Student: What is the target?

Tutor: It is a TIR domain-containing protein from Pseudomonadota bacteria, and the sequence may cover just one domain. The binder is a 65-residue minibinder.

Student: Here is the target sequence: MYRGFNVSNFHFPTAAEEYQKIGQLIFDADRTAIENKIDSFKDSKGHLVASKISAKWFPEVKADIFLSHSHQDERLVIQLAGWLKNKFGLTSFIDSTVWGYSETLLKMIDDQYCQDKKTGIYSYQKRNQTTSHVHMMLTIALAKMLDSCECVFFINTPKSITLNDNIGNSGFTMSPWIYSEIAMTGLIRKRTKDEHRGRRLVKAANESYTFDSVDVAYDVDLSHLSPLSADDLSGWSKSTNAKSAQALDKLYELN

And the starting binder: SLTRRERAYVIIIAGLAAFDPNFREFYLKEFGAKNIKELLEMLKKGDKKKVAYFSKLFKKYFGLK

A model of the two together, with the target as the first chain:
Amino acid sequence: MYRGFNVSNFHFPTAAEEYQKIGQLIFDADRTAIENKIDSFKDSKGHLVASKISAKWFPEVKADIFLSHSHQDERLVIQLAGWLKNKFGLTSFIDSTVWGYSETLLKMIDDQYCQDKKTGIYSYQKRNQTTSHVHMMLTIALAKMLDSCECVFFINTPKSITLNDNIGNSGFTMSPWIYSEIAMTGLIRKRTKDEHRGRRLVKAANESYTFDSVDVAYDVDLSHLSPLSADDLSGWSKSTNAKSAQALDKLYELN
Amino acid sequence: SLTRRERAYVIIIAGLAAFDPNFREFYLKEFGAKNIKELLEMLKKGDKKKVAYFSKLFKKYFGLK
Repeated sequence: MYRGFNVSNFHFPTAAEEYQKIGQLIFDADRTAIENKIDSFKDSKGHLVASKISAKWFPEVKADIFLSHSHQDERLVIQLAGWLKNKFGLTSFIDSTVWGYSETLLKMIDDQYCQDKKTGIYSYQKRNQTTSHVHMMLTIALAKMLDSCECVFFINTPKSITLNDNIGNSGFTMSPWIYSEIAMTGLIRKRTKDEHRGRRLVKAANESYTFDSVDVAYDVDLSHLSPLSADDLSGWSKSTNAKSAQALDKLYELN
Repeated sequence: SLTRRERAYVIIIAGLAAFDPNFREFYLKEFGAKNIKELLEMLKKGDKKKVAYFSKLFKKYFGLK
């Protein structure tokens, strides 16, 4: 990650279907790549084989922008991915591509390894260990994507982050995976633009401990993220005809 | 200064503790942390000795060598 942005309160009331179609192709392609990788760990009967499952289960997915969002915002974020592609030629990774598989993968592993075949009753002890292993696999995949994307957009809506006066009562975001992603972006080494764009790496990363903090309460610490409003997105779109890396350079200049 | 591997462990532990309640409770208990915010501050400020201990607990939790 080079830059993270706290993206607030946007929508596409008139062009939603056009951007939905474009974004849906991106979303479905990434889901298919993940499905194909998971399928490579199955035997001839379609069962997951634990000895084939590895921490490298996640396929190489290339994207310019990581889109972090609430589950309820998935449709809106698919439209944003379509808009970014249409306007700037920028590709997005939608985080629900990974966490959307959490329940499916957990159930497949639970049914394969945790259920007593005689009774159909699940072992609580085996289930807790399997659950934590699945969550570790998902966390590693999300960390890899957060590290590899040049930009991270945290979609700040009422569904993703609670910003009301009840925050003084230690209220937190409604989604533990958004919180997990915010925590990780506060700790991931800031990469240069050249590192993300495949340019020659010259710097030895003897990075000392970073002081970018993650706050649990509202208390979710967004201080490491630059604000980006709907007006800022519109201004960016109007300011340039540039594509890809040059479009991002313009975004950084304006914000 | 922390290596890339040591930083990767800190990042994964932070992300997993934020997401997985069983993993979080294990780490809260082992560090005597009152909440996830306090645990995340410990992870952020961890030196090589603390990060080595975090990684040891990670291996203990998952039964890794």

Where do they meet?

Tutor: At a largely helical site, where the target's Met136, Met184 and Leu187 offer hydrophobic surface near polar Ser132, His135 and Ser180. The binder's first helix lies across it, with helices 3 and 4 assisting. All structures and changes in binding here come from computation, not measurement. Each design is compared with the incumbent, the best so far.

Student: What happens with D20E+K45G?

Tutor: It comes out far behind in the prediction. The binder's Asp20, in the loop after helix 1, hydrogen-bonds to the target's Ser132 and His135, while Lys45 in helix 3 has no steady partner. The mutant cannot be placed reliably. Glutamate may overreach, or glycine may loosen the helix.

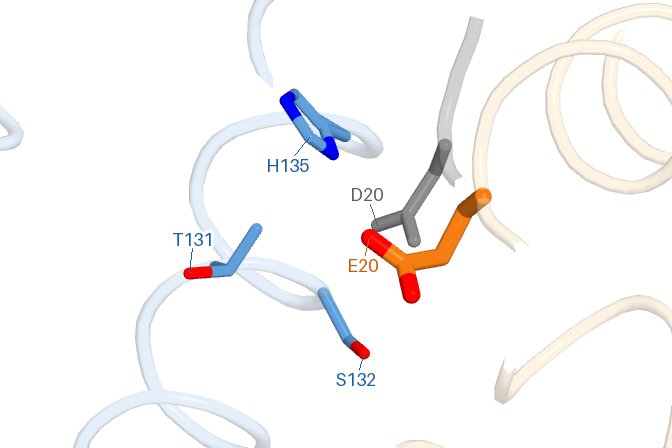
D20E beside the target's Ser132 and His135, with the old side chain gray, the new one orange and target residues blue. Only one of the repeated predictions is pictured each time, with dashes for its possible hydrogen bonds; the discussion ignores those that don't recur across predictions.

Student: What about L16I?

Tutor: The mutation is predicted to be damaging. Leu16, in the binder's first helix, rests against the target's His135 and Met136, and with isoleucine the binding arrangement becomes uncertain. The two are equally large and hydrophobic, so shape probably matters here.

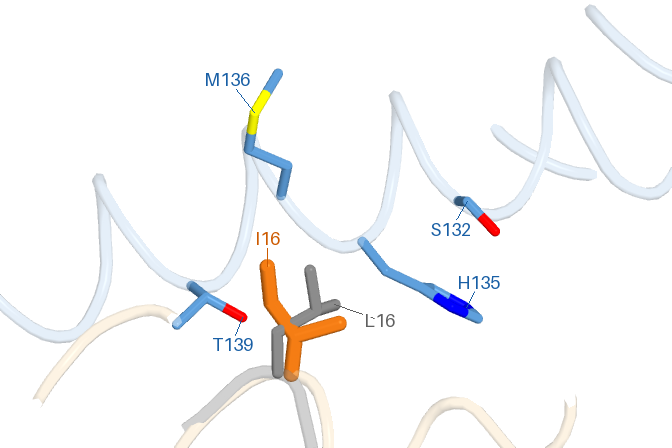
L16I near the target's His135, Met136 and Thr139.

Student: And G15A+N22K+K45S?

Tutor: This design falls behind in the prediction. The binder shifts, and Gly15's backbone hydrogen bond to the target's Ser180 disappears, with Ala15 only grazing Thr139. Lys22 in helix 2 gains a hydrogen bond to the target's Asn128, and Ser45 finds no lasting contact. The added methyl at 15 may keep the helix from settling closely, though it is not tested alone.

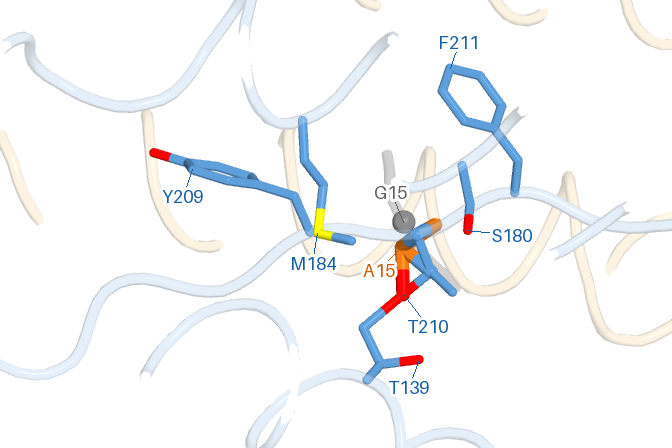
G15A with the target's Thr139, Ser180 and Met184.

Student: How does S1E+D20R+G46A fare?

Tutor: It is predicted to be severely damaging, and no dependable complex emerges. Of these binder loop residues, Ser1 only brushes the target's Asn206 and Gly46 has no steady contact. That makes Asp20 the likeliest culprit: like glutamate, arginine may be too long to reproduce its hydrogen bonds, and it also reverses the charge.

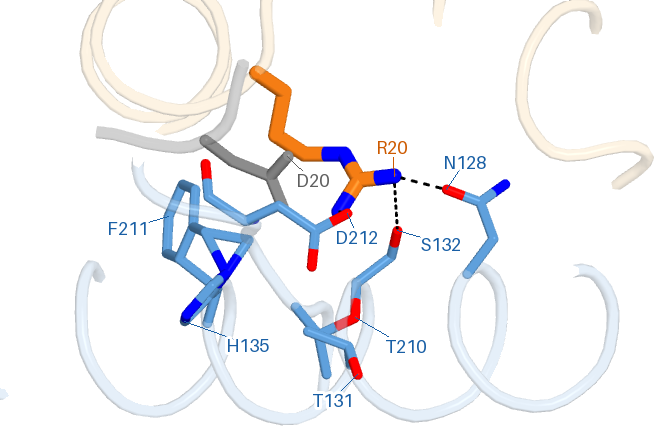
D20R near the target's Thr131, Ser132 and His135.

Student: What does K45F do?

Tutor: The prediction puts it behind, with the binder's placement in doubt. Lys45 has no stable contact with the target to lose, so the contacts do not explain this result.

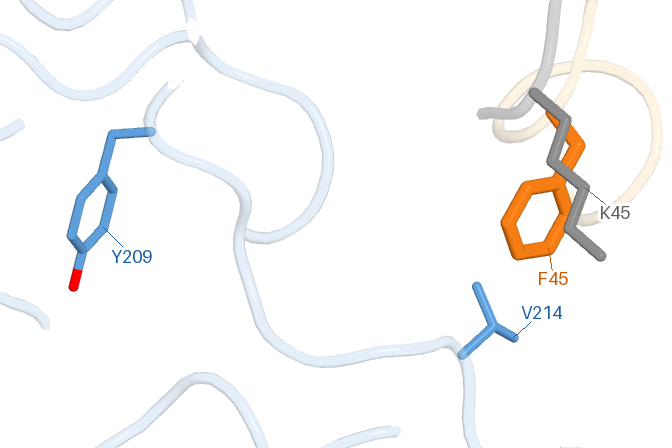
K45F with the target's Tyr209 and Val214.

Student: And I11V?

Tutor: It comes out ahead in the prediction and becomes the incumbent. In helix 1, Val11 sits against the target's Met184, Leu187 and Ile188, just as isoleucine does. With the partners unchanged, a plausible reading is that this hydrophobic patch accommodates the shorter side chain more comfortably.

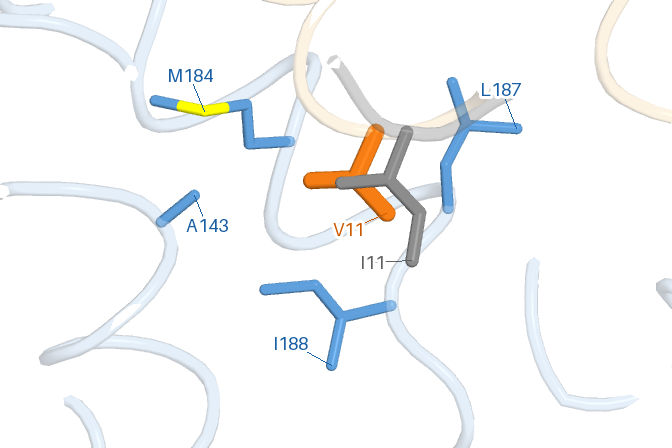
I11V against the target's Met184, Leu187 and Ile188.

Student: What follows from L16Q+G63N?

Tutor: The pair is predicted to be very damaging, leaving no trustworthy model of the complex. Glutamine puts a polar amide where the binder's Leu16 meets the target's His135 and Met136, which may suit that surface poorly. The binder's loop residue Gly63 merely skims the target's Gln125, but replacing it could also strain the backbone.

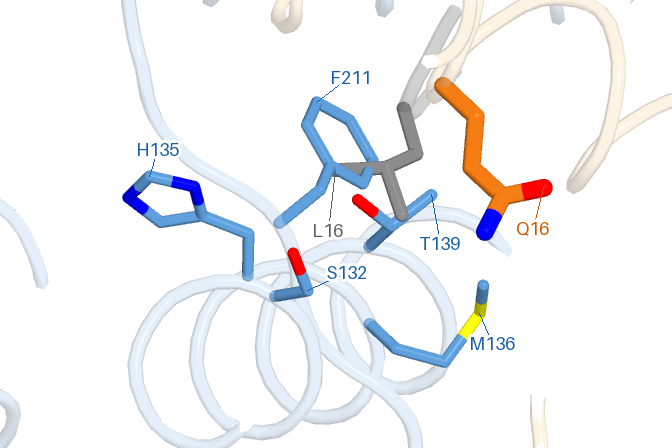
L16Q near the target's His135 and Met136.

Student: How about K37N+Y61F?

Tutor: This is predicted to be advantageous, and both mutations carry forward. The binder repositions. In helix 3, Lys37's contact with the target's Tyr218 gives way to Asn37 lightly touching Tyr179. In helix 4, Phe61 still leans on the target's Ser132 but lacks Tyr61's hydrogen bonds to Ser132 and Gln125. Those bonds seem dispensable, though neither mutation can take the credit alone.

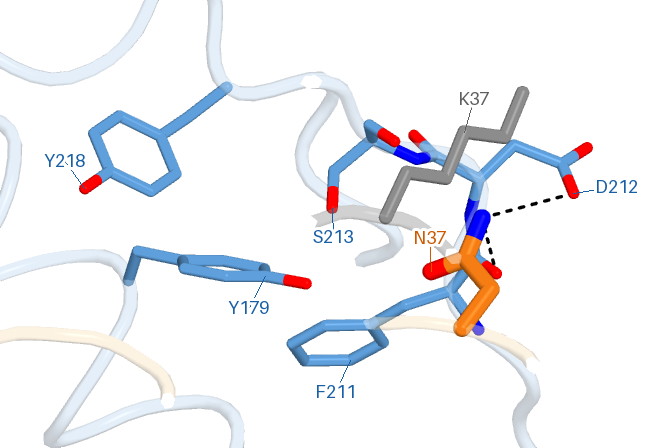
K37N with the target's Tyr179 and Tyr218.

Student: What if F61R comes next?

Tutor: It lands far behind in the prediction. Arg61 hardly reaches the target's Ser132, the binder moves, and its Ile12 loses contact with the target's Thr139. A flat ring, whether tyrosine or phenylalanine, probably supports this edge better than a flexible, charged chain.

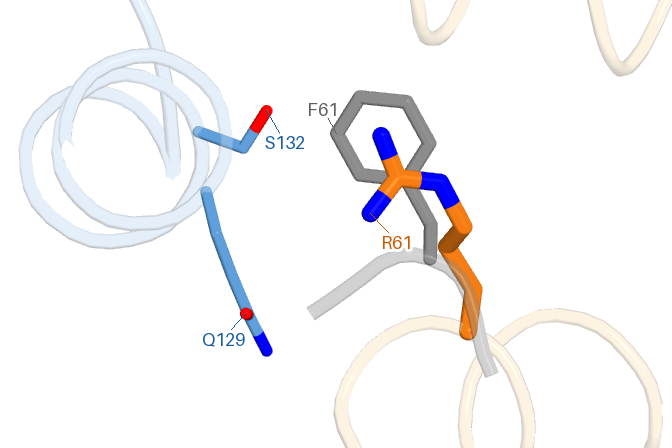
F61R beside the target's Gln129 and Ser132.

Student: And L16V+F19V+N37E?

Tutor: The combination comes out ahead in the prediction and is the new incumbent. Val16 keeps the target's Met136 and trades His135 for Thr139. Val19, also in helix 1, retains phenylalanine's partners, the target's His135, Pro176 and Trp177. Glu37 still only brushes Tyr179, but as the binder shifts, its Leu40 gains contact with that ring. Smaller side chains may let the helix seat better.

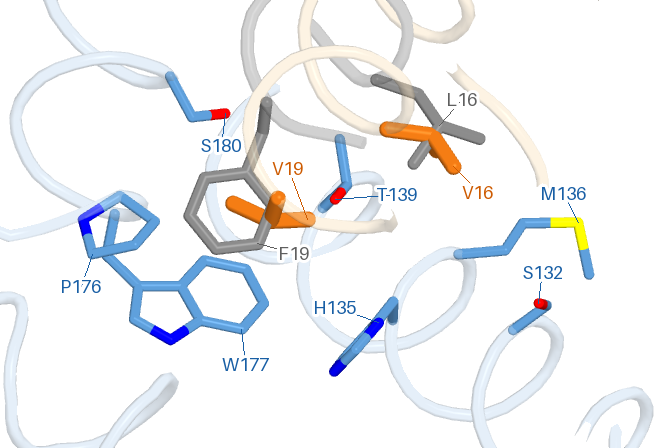
L16V and F19V among the target's His135, Met136, Thr139, Pro176 and Trp177.

Student: Why would valine suit position 16 when isoleucine does not?

Tutor: Both branch near the backbone, so branching alone is unlikely to be the trouble. Isoleucine's extra carbon may fit badly, or the accompanying mutations may change the available space.

Student: What comes of R7K+G15A+I36V?

Tutor: Heavy damage is predicted. In the incumbent, Arg7 of helix 1 lies against the target's Phe211 and hydrogen-bonds to its backbone, whereas Lys7 holds nothing steadily. Ala15 meets the target's Thr139 and Met184 but again forfeits the Ser180 bond, and Val36 in helix 3 scarcely reaches Tyr179. The binder shifts, and its Val10, Ile12 and Leu40 lose Leu187, Thr139 and Tyr179, respectively. Any of these mutations could contribute.

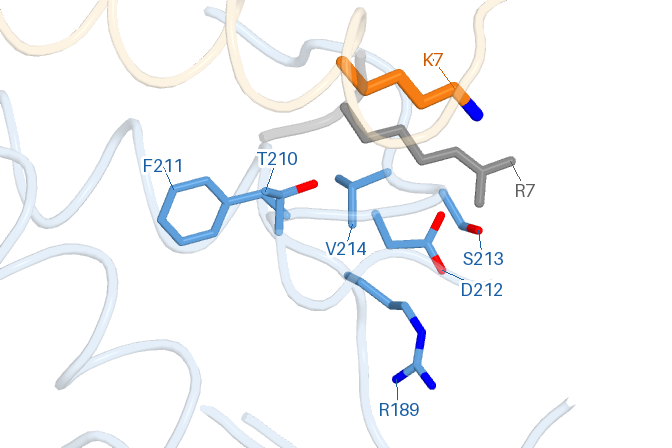
R7K near the target's Thr210, Phe211 and Asp212.

Student: What about L40I?

Tutor: It is predicted to be tolerated, about level with the incumbent, which stays. The binder's Leu40 in helix 3 contacts the target's Tyr179 and Ala183, while isoleucine keeps only Tyr179 as the binder adjusts. Hydrophobic contact with the ring may be what counts.

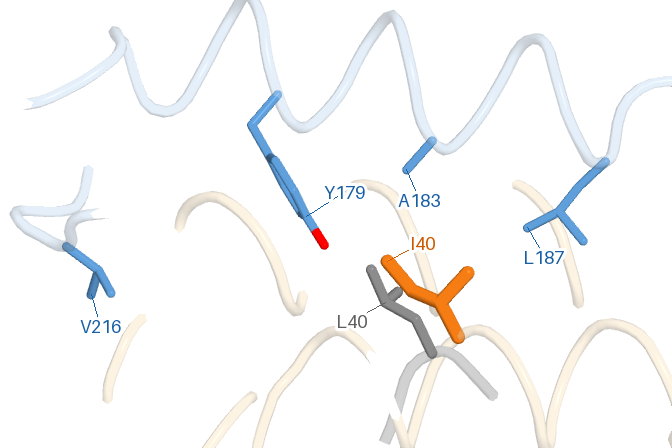
L40I with the target's Tyr179 and Ala183.

Student: How does V11W+N35M+E41Y do?

Tutor: In the prediction it trails badly, without a credible docking arrangement. The binder's Asn35 and Glu41 have no steady target partners, whereas Val11 nestles among the target's Met184, Leu187, Ile188 and now Phe211. Tryptophan is probably too bulky there, although the other mutations could disturb the fold.

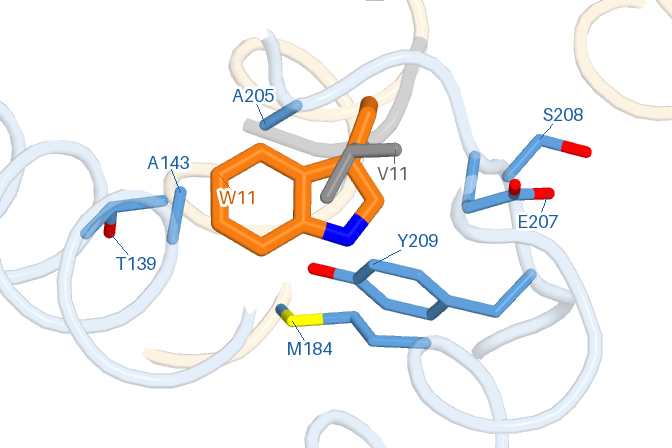
V11W near the target's Thr139, Ala143 and Met184.

Student: And V11F+A18S+E37K?

Tutor: This is predicted to be strongly damaging. Phe11 keeps the target's Leu187 and Ile188 but loses Met184 and Phe211. Ser18 in helix 1 preserves alanine's contacts with Tyr179 and Ser180, while Lys37 moves to the target's Val214. The displaced binder also loses Val10's contact with Leu187 and Leu40's with Tyr179. Crowding at 11 would fit, but it is not isolated.

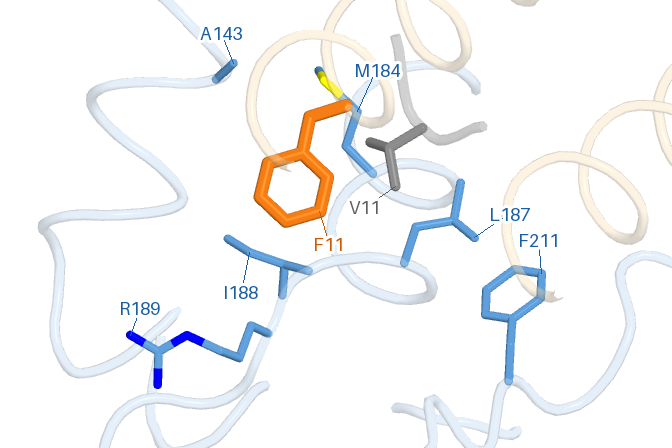
V11F with the target's Met184, Leu187, Ile188 and Phe211.

Student: What about V11E+A18S+V19F?

Tutor: It comes out well behind in the prediction, and where the binder sits is unresolved. Glu11 brings a charge to the target's hydrophobic patch around Met184, which is probably costly. Ser18 adds polarity beside Tyr179, and Phe19 restores bulk near Trp177, so the blame may be shared.

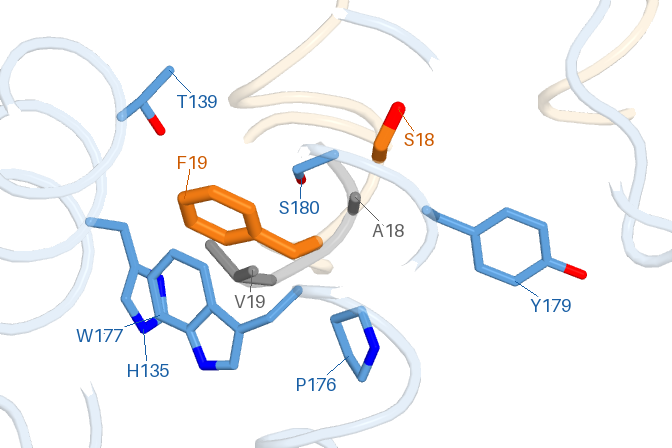
A18S and V19F near the target's Pro176, Trp177, Tyr179 and Ser180.

Student: And N35S+F62Y?

Tutor: The prediction places it far behind, with no convincing bound arrangement. The binder's loop residue Asn35 has no steady target contact, but Phe62 in helix 4 presses against the target's Ser132, His133 and Met136. Tyrosine's hydroxyl may lack room or a partner there, though an effect of Ser35 cannot be excluded.

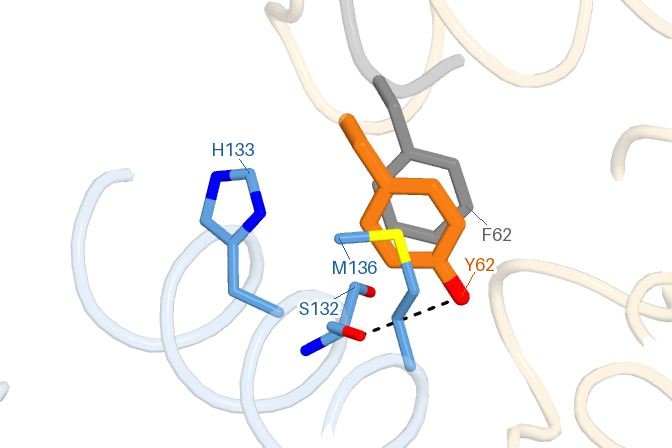
F62Y beside the target's Ser132, His133 and Met136.

Student: Which design is best overall?

Tutor: The one carrying I11V+L16V+F19V+K37E+Y61F. It comes out far ahead of the start in the prediction, with a confidently modelled interface.

Its sequence is: SLTRRERAYVVIIAGVAAVDPNFREFYLKEFGAKNIEELLEMLKKGDKKKVAYFSKLFKKFFGLK

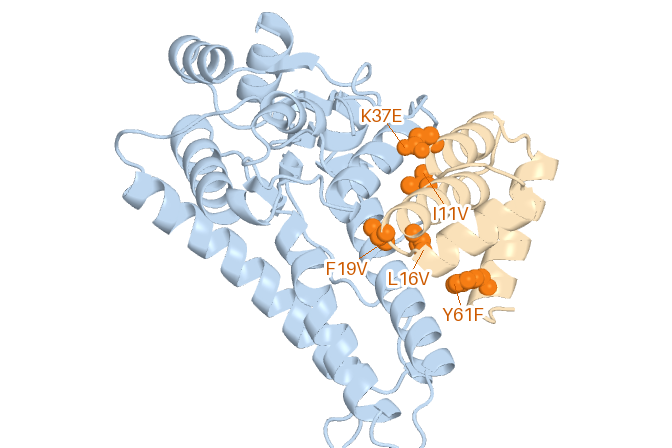
The whole final complex, with the target pale blue, the binder pale orange and side chains that differ from the start as orange spheres.

Student: So what does this target want from a binder?

Tutor: The predictions favor a first helix with compact hydrophobic side chains: Val11 against the target's Met184, Leu187, Ile188 and Phe211, Val16 against Met136 and Thr139, and Val19 against His135, Pro176 and Trp177. Only the valine at 11 is shown to help on its own.

They also favor keeping the binder's hydrogen bonds, from Arg7 to Phe211's backbone, Gly15's backbone to Ser180, and Asp20 to Ser132 and His135. Helix 3 supplies Ile36 and leucine or isoleucine at 40 for the target's Tyr179, while helix 4 supplies Phe61 and Phe62 around Ser132.

They disfavor isoleucine at 16, phenylalanine at 45 and arginine at 61. Less certainly, since these come with other mutations, they argue against bulk or charge at 11, alanine at 15, a polar residue at 16, longer side chains at 20 and tyrosine at 62.